# Editing a nanobody against a nucleotide pyrophosphohydrolase

A tryptophan stands out on one face of the nucleotide pyrophosphohydrolase from Reticulibacter mediterranei. It sits in a loop beside hydrophobic helix residues, with a cluster of acidic side chains nearby. This face is the target of a 124-residue nanobody, the binder. Every structure here is a model, and every outcome is computed from such models rather than measured.

Target: MEVSEMILMTRRVTRLFDKLVDEWQPSVMVTELVGEVGTLADSIMIREGHRPPRKSNDTIDLEDDVVDVLFMLIRIADHYDIDLEQAYKNMILETHEKLERRLHDRTVSKNGTSWQSS

Starting binder: QVQLQESGGGLEQAGDSLRLSCAASGLTDNFRYMGWFRQAPGKEREFVAYISEDGGSTYYTNSVKGRFTISRDNAKNTVYLQMNSLKPEDTAVYYCARTKNVWRGRLPEDVHYWGQGTQVTVSS

Computed backbone of the complex, before any changes:
Amino acid sequence: MEVSEMILMTRRVTRLFDKLVDEWQPSVMVTELVGEVGTLADSIMIREGHRPPRKSNDTIDLEDDVVDVLFMLIRIADHYDIDLEQAYKNMILETHEKLERRLHDRTVSKNGTSWQSS
Amino acid sequence: QVQLQESGGGLEQAGDSLRLSCAASGLTDNFRYMGWFRQAPGKEREFVAYISEDGGSTYYTNSVKGRFTISRDNAKNTVYLQMNSLKPEDTAVYYCARTKNVWRGRLPEDVHYWGQGTQVTVSS
């Protein structure tokens, strides 16, 4: 599934939902996102043994927790007309270039340390 | 077993205030949201308010914003709905609800646990 297809499916669902309940403002979307991240964090803490489950791990659905966060990010991006696919691509390509330059510079500096007196 | 018990319903006059309580027991899940729905005679059950487990986030339907306040006391596992400036259209059975996802959980079909309900009647 392409990112553009995810956005279109998300729009379809949110339009149907808005017919049934009040439309949410961006500030409400942000507080919901924080809540979904909190649910994901709790699930990970339990999975990793840092927090005990109340009585059953059957209520933990890490897949659902991750998807709920993704859904909220898609909604926010769509609301502000963010081209999410392009923004992510730009960020990851720029970061990749910066990391390769830093590794190259570290290699050159390490190899030339005996040459370069300060 | 998760159990939700409402209390505090009653008969009030328009403009009065009322506070509902919902005590939770037998919690076996990690769901973060509790709140309130209401159902007027002949109408569908509708979302009123939710509060997050840490109390940091609250959510209201538009018709109650500025009049109703949801709060919680985690020491008692209790959620409150303070209902000020009551109107005849607030007349309904009020149900406590517990849900995992606050957005989807505004639909009754996505509420995981319900209380038995408490009647609120507001006369003009």

Numbering runs sequentially along each chain, without an antibody scheme. Each step edits the reference, meaning the best design so far, and is compared with it.

## Step 1: p.Arg98Val + p.Val102Leu + p.Leu107Arg

These CDR3 edits are expected to weaken the complex greatly. In the starting binder, Arg98 lies near the target's like-charged Arg54, Val102 rests against its Trp24 and Glu32, and Leu107 meets its Phe17. The variant yields no reliable pose, so its contacts cannot explain the loss. The starting design remains the reference.

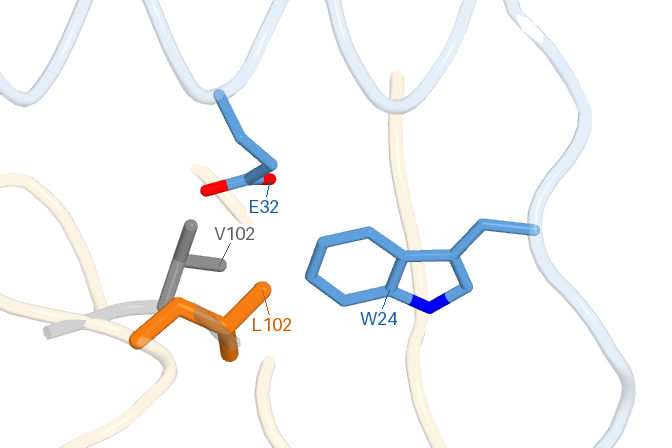
The p.Val102Leu edit beside target Trp24 and Glu32, with the old side chain gray, the new one orange and target residues blue. Throughout, dashed lines are the polar contacts of just the one model drawn; the discussion ignores those that don't recur across predictions.

## Step 2: p.Arg106Ile

Carrying p.Arg106Ile, the binder is predicted to attach more firmly. In CDR3, Arg106 lies across the target's Phe17, Val21 and Trp24 and hydrogen-bonds to its Asp22 backbone. Isoleucine settles against Phe17 and Leu20, a greasy surface that plausibly prefers an uncharged partner.

The pose also shifts. Binder Asn30 and Tyr33 gain hydrogen bonds to target Asp42 and Glu32, respectively, while binder Arg32 and Glu53 lose salt bridges, so the benefit may not be purely local. This becomes the reference.

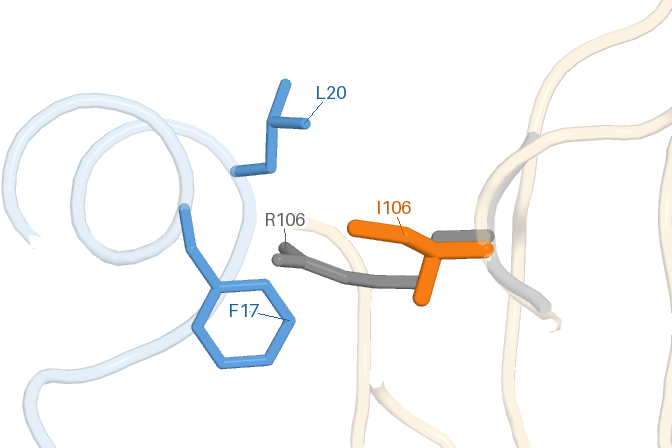
The p.Arg106Ile edit near target Phe17 and Leu20, with the old binder laid onto the new pose.

## Step 3: p.Thr28Pro + p.Tyr59Trp + p.Lys100Met

This change hurts predicted binding severely. In CDR3, Lys100 forms salt bridges with the target's Asp65 and Asp68, which neutral methionine cannot replace. In CDR2, Trp59 loses tyrosine's contact with target Val28 and its hydrogen bond to Glu32. In CDR1, Pro28 leaves target Lys55 and only grazes Arg54. The lost charge is a likely culprit, though it is not tested alone. The reference stays.

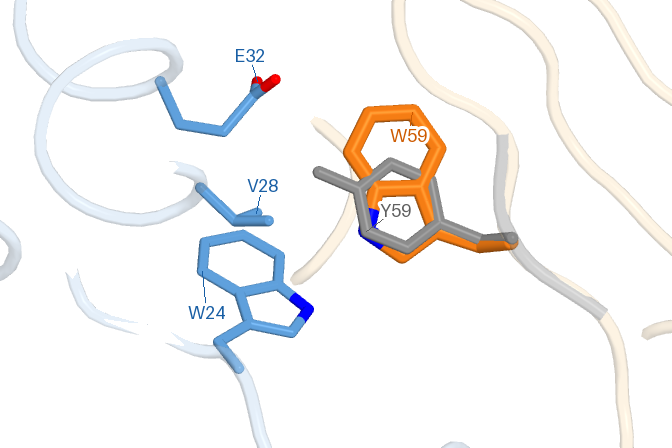
The p.Tyr59Trp edit with target Trp24, Val28 and Glu32.

## Step 4: p.Ile106Val

Under p.Ile106Val, predicted affinity holds about steady. Valine, one carbon shorter, keeps the contact with target Phe17 but no longer reaches Leu20, which suggests that the latter contributes little. The reference keeps isoleucine.

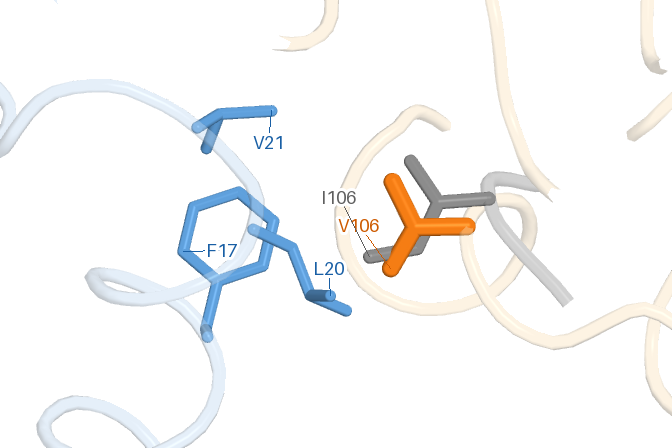
The p.Ile106Val edit with target Phe17, Leu20 and Val21.

## Step 5: p.Tyr33Trp

This CDR1 edit is expected to weaken the complex. Like tyrosine, tryptophan leans on target Glu32 and hydrogen-bonds to it, but its neighbours rearrange. Binder Thr28 loses target Lys55, binder Asn30 loses its bond to Asp42, and binder Tyr59 moves from Val28 toward Val21. The larger ring may disturb the surrounding fit, despite some new contacts. Tyr33 is retained.

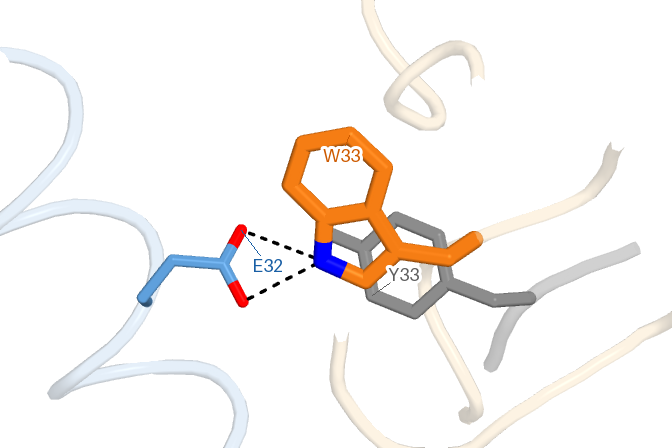
The p.Tyr33Trp edit beside target Glu32.

## Step 6: p.Tyr59Phe + p.Trp103Phe

With these edits, the binder is predicted to attach more firmly. Phe59 gives up the hydrogen bond to target Glu32 but still covers Trp24 and Val28. In CDR3, Phe103 meets the same target residues as tryptophan: Val13, Phe17 and Phe71. Binder Val102 gains contact with target Trp24, and binder Thr28 bonds to Ser56. Compact, nonpolar rings may fit these patches better, though neither edit can claim the credit. Both enter the reference.

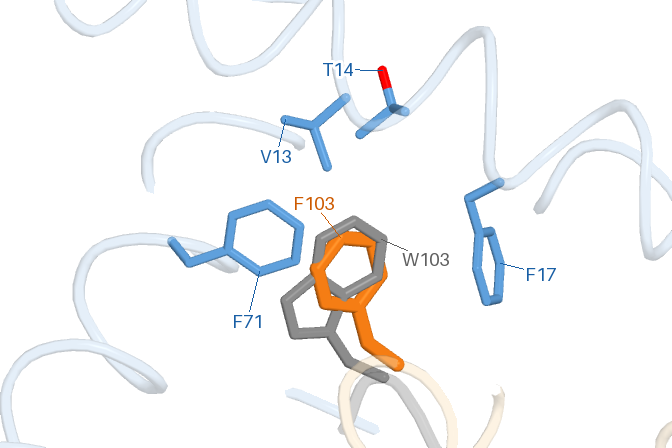
The p.Trp103Phe edit among target Val13, Thr14, Phe17 and Phe71.

## Step 7: p.Asp29Ser + p.Asn30Arg + p.Phe31Asp

This CDR1 change helps predicted binding. Asn30 hydrogen-bonds to the target's Asp42 and Arg54; arginine instead bonds to Ser43 and forms a salt bridge with Asp65, while lying against the like-charged Arg54. Ser29, like the aspartate before it, touches the target only lightly. Asp31 replaces a phenylalanine with no steady contact and sits near target Asp58, another like charge.

Binder Lys100 also gains a salt bridge to target Glu36. Better pairing with the acidic cluster may outweigh the repulsions. All three edits are carried forward.

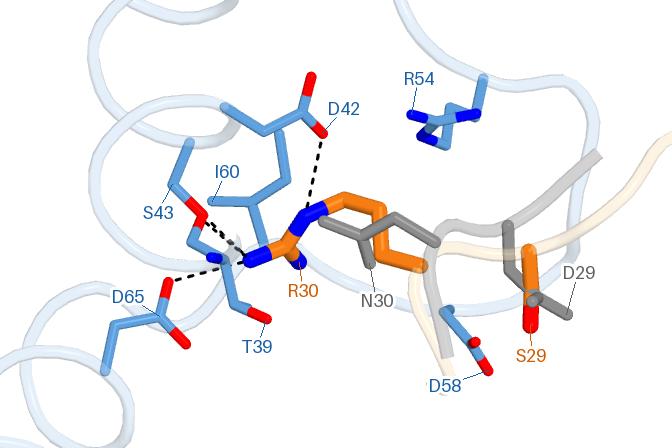
The p.Asn30Arg and p.Asp29Ser edits with target residues including Asp42, Ser43, Arg54, Asp58 and Asp65.

## Step 8: p.Phe103Pro

Under p.Phe103Pro, predicted affinity falls sharply. Proline touches the target's Trp24 and Phe71 but loses Val13 and Phe17. Its small ring probably leaves the hydrophobic pocket underfilled, and it may also constrain the CDR3 backbone. Phe103 stays.

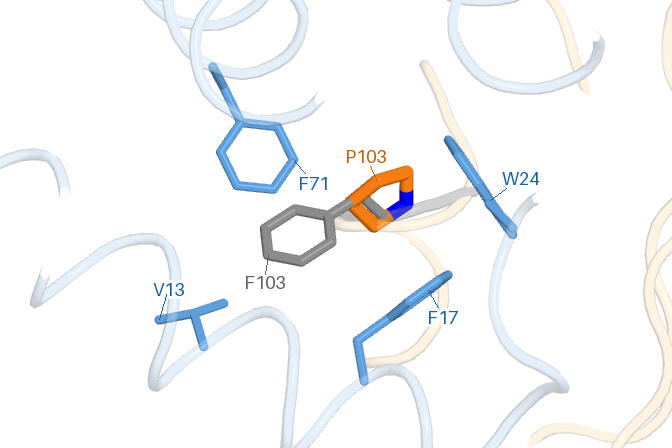
The p.Phe103Pro edit with target Val13, Phe17, Trp24 and Phe71.

## Step 9: p.Ser57Val + p.Phe59Ile

These CDR2 edits are expected to weaken the complex. Serine and valine at position 57 both merely brush the target around Thr31. Ile59 keeps target Trp24 but exchanges Val28 for Val21. A branched chain may cover this patch less well than a flat ring. Neither edit is kept.

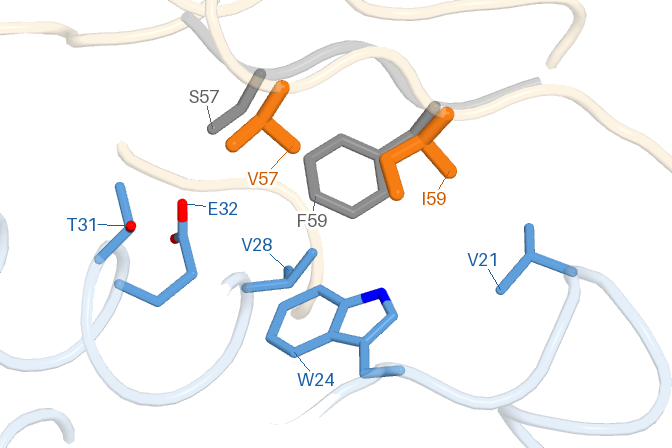
The p.Phe59Ile and p.Ser57Val edits with target Val21, Trp24, Val28, Thr31 and Glu32.

## Step 10: p.Ser57His + p.Phe59Leu

Carrying this pair, the binder is predicted to attach less firmly. His57 makes fuller contact than serine, resting on target Val28 and Thr31, while Leu59 shifts from Val28 to Val21 as isoleucine did. Binder Val102 also loses target Phe17. Added contact at 57 apparently cannot offset these losses, and the reference stands.

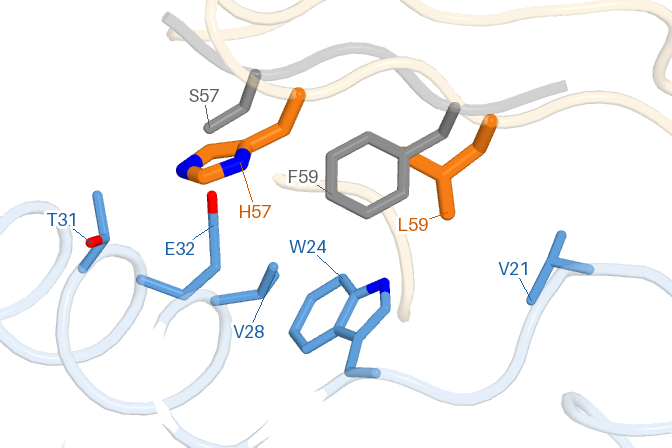
The p.Phe59Leu and p.Ser57His edits with target Val21, Trp24, Val28, Thr31 and Glu32.

## Step 11: p.Tyr33Gly + p.Tyr113Glu

This change hurts predicted binding badly. Binder Tyr33 touches and hydrogen-bonds to target Glu32, and Tyr113, in CDR3, does the same with Asp58. Neither replacement holds a steady contact: glycine has no side chain, and glutamate may be repelled by the aspartate. Binder Arg32 also loses its salt bridges to target Glu32 and Glu36. Both tyrosines stay.

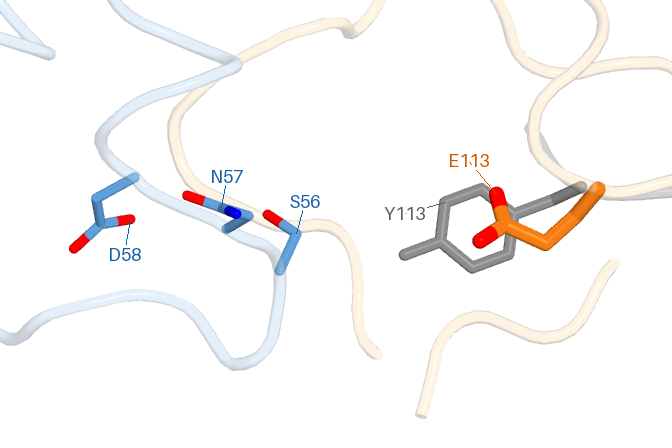
The p.Tyr113Glu edit near target Ser56, Asn57 and Asp58.

## Step 12: p.Leu27Pro + p.Thr99Val + p.Asp110Gly

Under these edits, predicted affinity goes up. In CDR1, Leu27 touches target Lys55; proline adds Ser56, and neighbouring binder Thr28 gains a backbone hydrogen bond to that serine. Proline may steady the loop in a useful shape. CDR3 positions 99 and 110 have no steady target contact before or after, so contacts cannot reveal their share. All three join the reference.

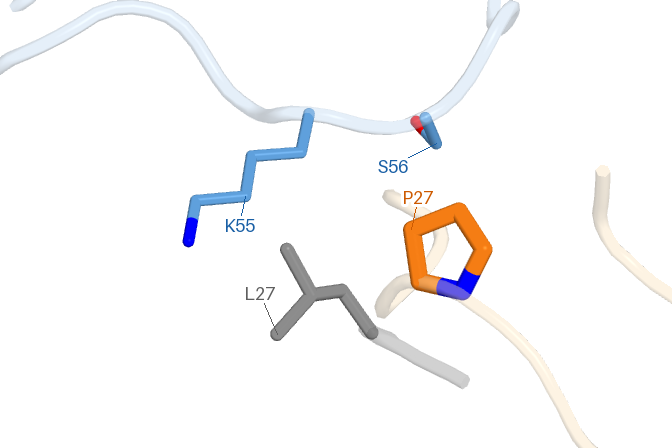
The p.Leu27Pro edit beside target Lys55 and Ser56.

## Step 13: p.Asp31Leu + p.Phe59Tyr + p.Ile106Leu

This set is expected to weaken the complex. Leu31 removes the like-charge pairing with target Asp58 but makes no lasting contact. Tyr59 regains its hydrogen bond to target Glu32, and Leu106 meets Phe17 and Leu20 as isoleucine does. These look harmless locally, yet binder Pro27 and Thr28 lose target Ser56, and binder Ser29 loses its bond to Asp58. That loosening of CDR1 may explain the result. The reference is unchanged.

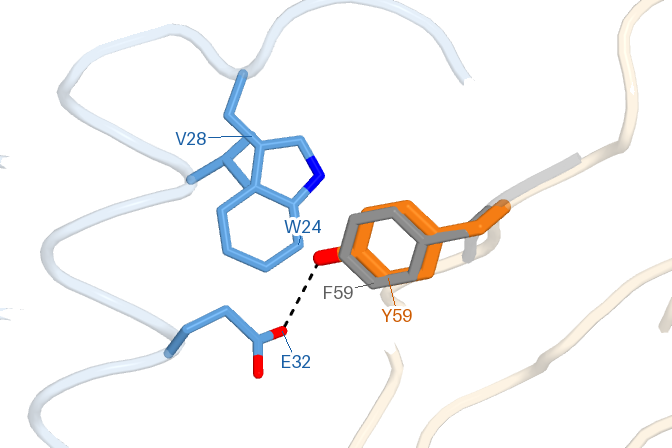
The p.Phe59Tyr edit with target Trp24, Val28 and Glu32.

## Step 14: p.Phe103Tyr + p.Ile106Leu

With this pair, the binder is predicted to attach less firmly. Tyr103 gains a hydrogen bond to target Asp68 and keeps Phe17 and Phe71, but loses Val13. The hydroxyl may draw the ring out of its best position. Leu106 again preserves isoleucine's contacts, but it appears in both this step and the previous one and could share the blame. Neither edit is kept.

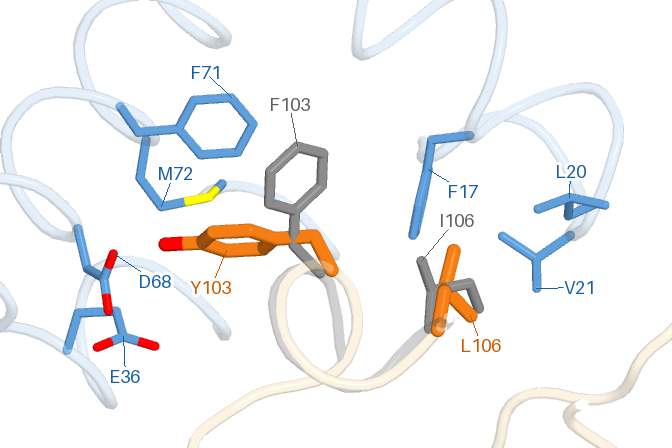
The p.Phe103Tyr and p.Ile106Leu edits with target residues including Phe17, Leu20, Asp68 and Phe71.

## Step 15: p.Arg32Pro

The p.Arg32Pro change hurts predicted binding. In CDR1, arginine forms salt bridges with the target's Glu32 and Glu36 and lies against Gly35. Proline has no steady contact, and binder Tyr113 loses its packing against target Asp58. Removing a positive charge from this acidic helix is the likely cost. Arg32 stays.

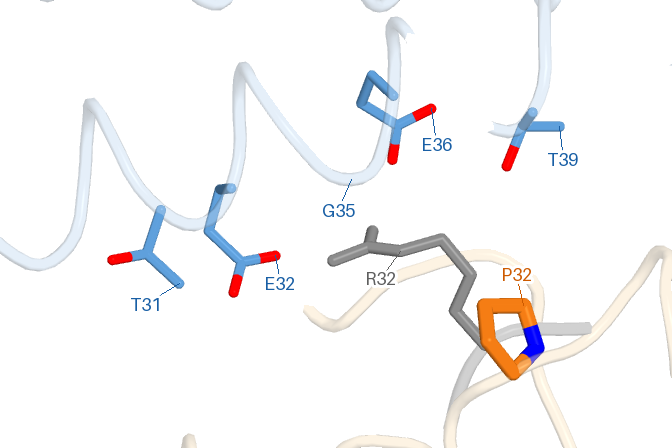
The p.Arg32Pro edit with target Thr31, Glu32, Gly35, Glu36 and Thr39.

## Step 16: p.Phe59Lys + p.Tyr113Asn

Under these edits, predicted affinity goes down. Lys59 exchanges target Val28 for Val21 and brings a charge alongside Trp24. Asn113 loses tyrosine's packing and hydrogen bonds with target Asp58, and the binder's CDR1 lets go of target Ser56 and Ser29's partner, Asp58. Either lost ring could be responsible. The reference stands.

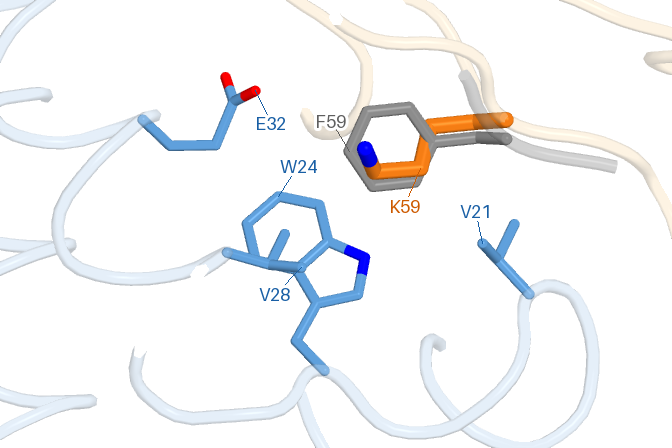
The p.Phe59Lys edit with target Val21, Trp24, Val28 and Glu32.

## The final design

The best design is the reference from step 12, combining the edits of steps 2, 6, 7 and 12. It is predicted to bind far better than the starting nanobody, and its interface is modelled with confidence.

Final binder: QVQLQESGGGLEQAGDSLRLSCAASGPTSRDRYMGWFRQAPGKEREFVAYISEDGGSTFYTNSVKGRFTISRDNAKNTVYLQMNSLKPEDTAVYYCARVKNVFRGILPEGVHYWGQGTQVTVSS

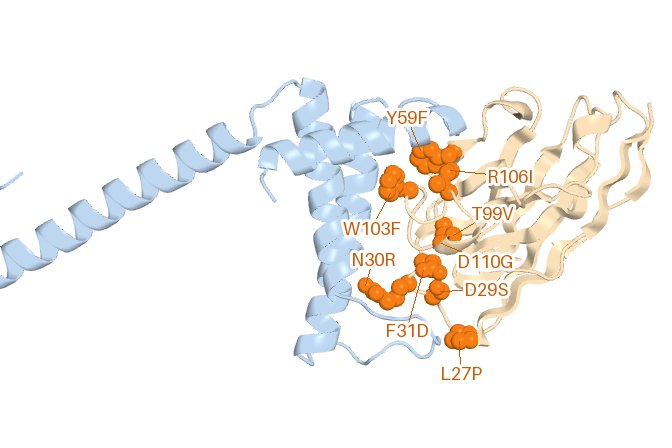
The final complex, with the target pale blue, the binder pale orange and side chains that differ from the start as orange spheres.

## What this target wants

On the hydrophobic side, the predictions favor phenylalanine at binder position 103, against target Val13, Phe17 and Phe71, and isoleucine or valine at 106, against Phe17. They also favor phenylalanine at 59, across target Trp24 and Val28, although that position is only ever edited alongside others.

Along the acidic helices, they favor positive side chains: binder Arg30, Arg32 and Lys100, together with the untested Arg104, pair with target Glu32, Glu36, Asp64, Asp65 and Asp68. Binder Tyr33 and Tyr113 supply rings and hydrogen bonds to target Glu32 and Asp58, while binder residues 27 to 29 hold the target loop from Lys55 to Asp58.

The predictions argue against proline at binder 32 or 103, tryptophan at 33, and combinations that strip away the positive charges or those two tyrosines. An added hydrogen bond is no guarantee of improvement, so judge each edit by what the whole modelled interface gains and loses.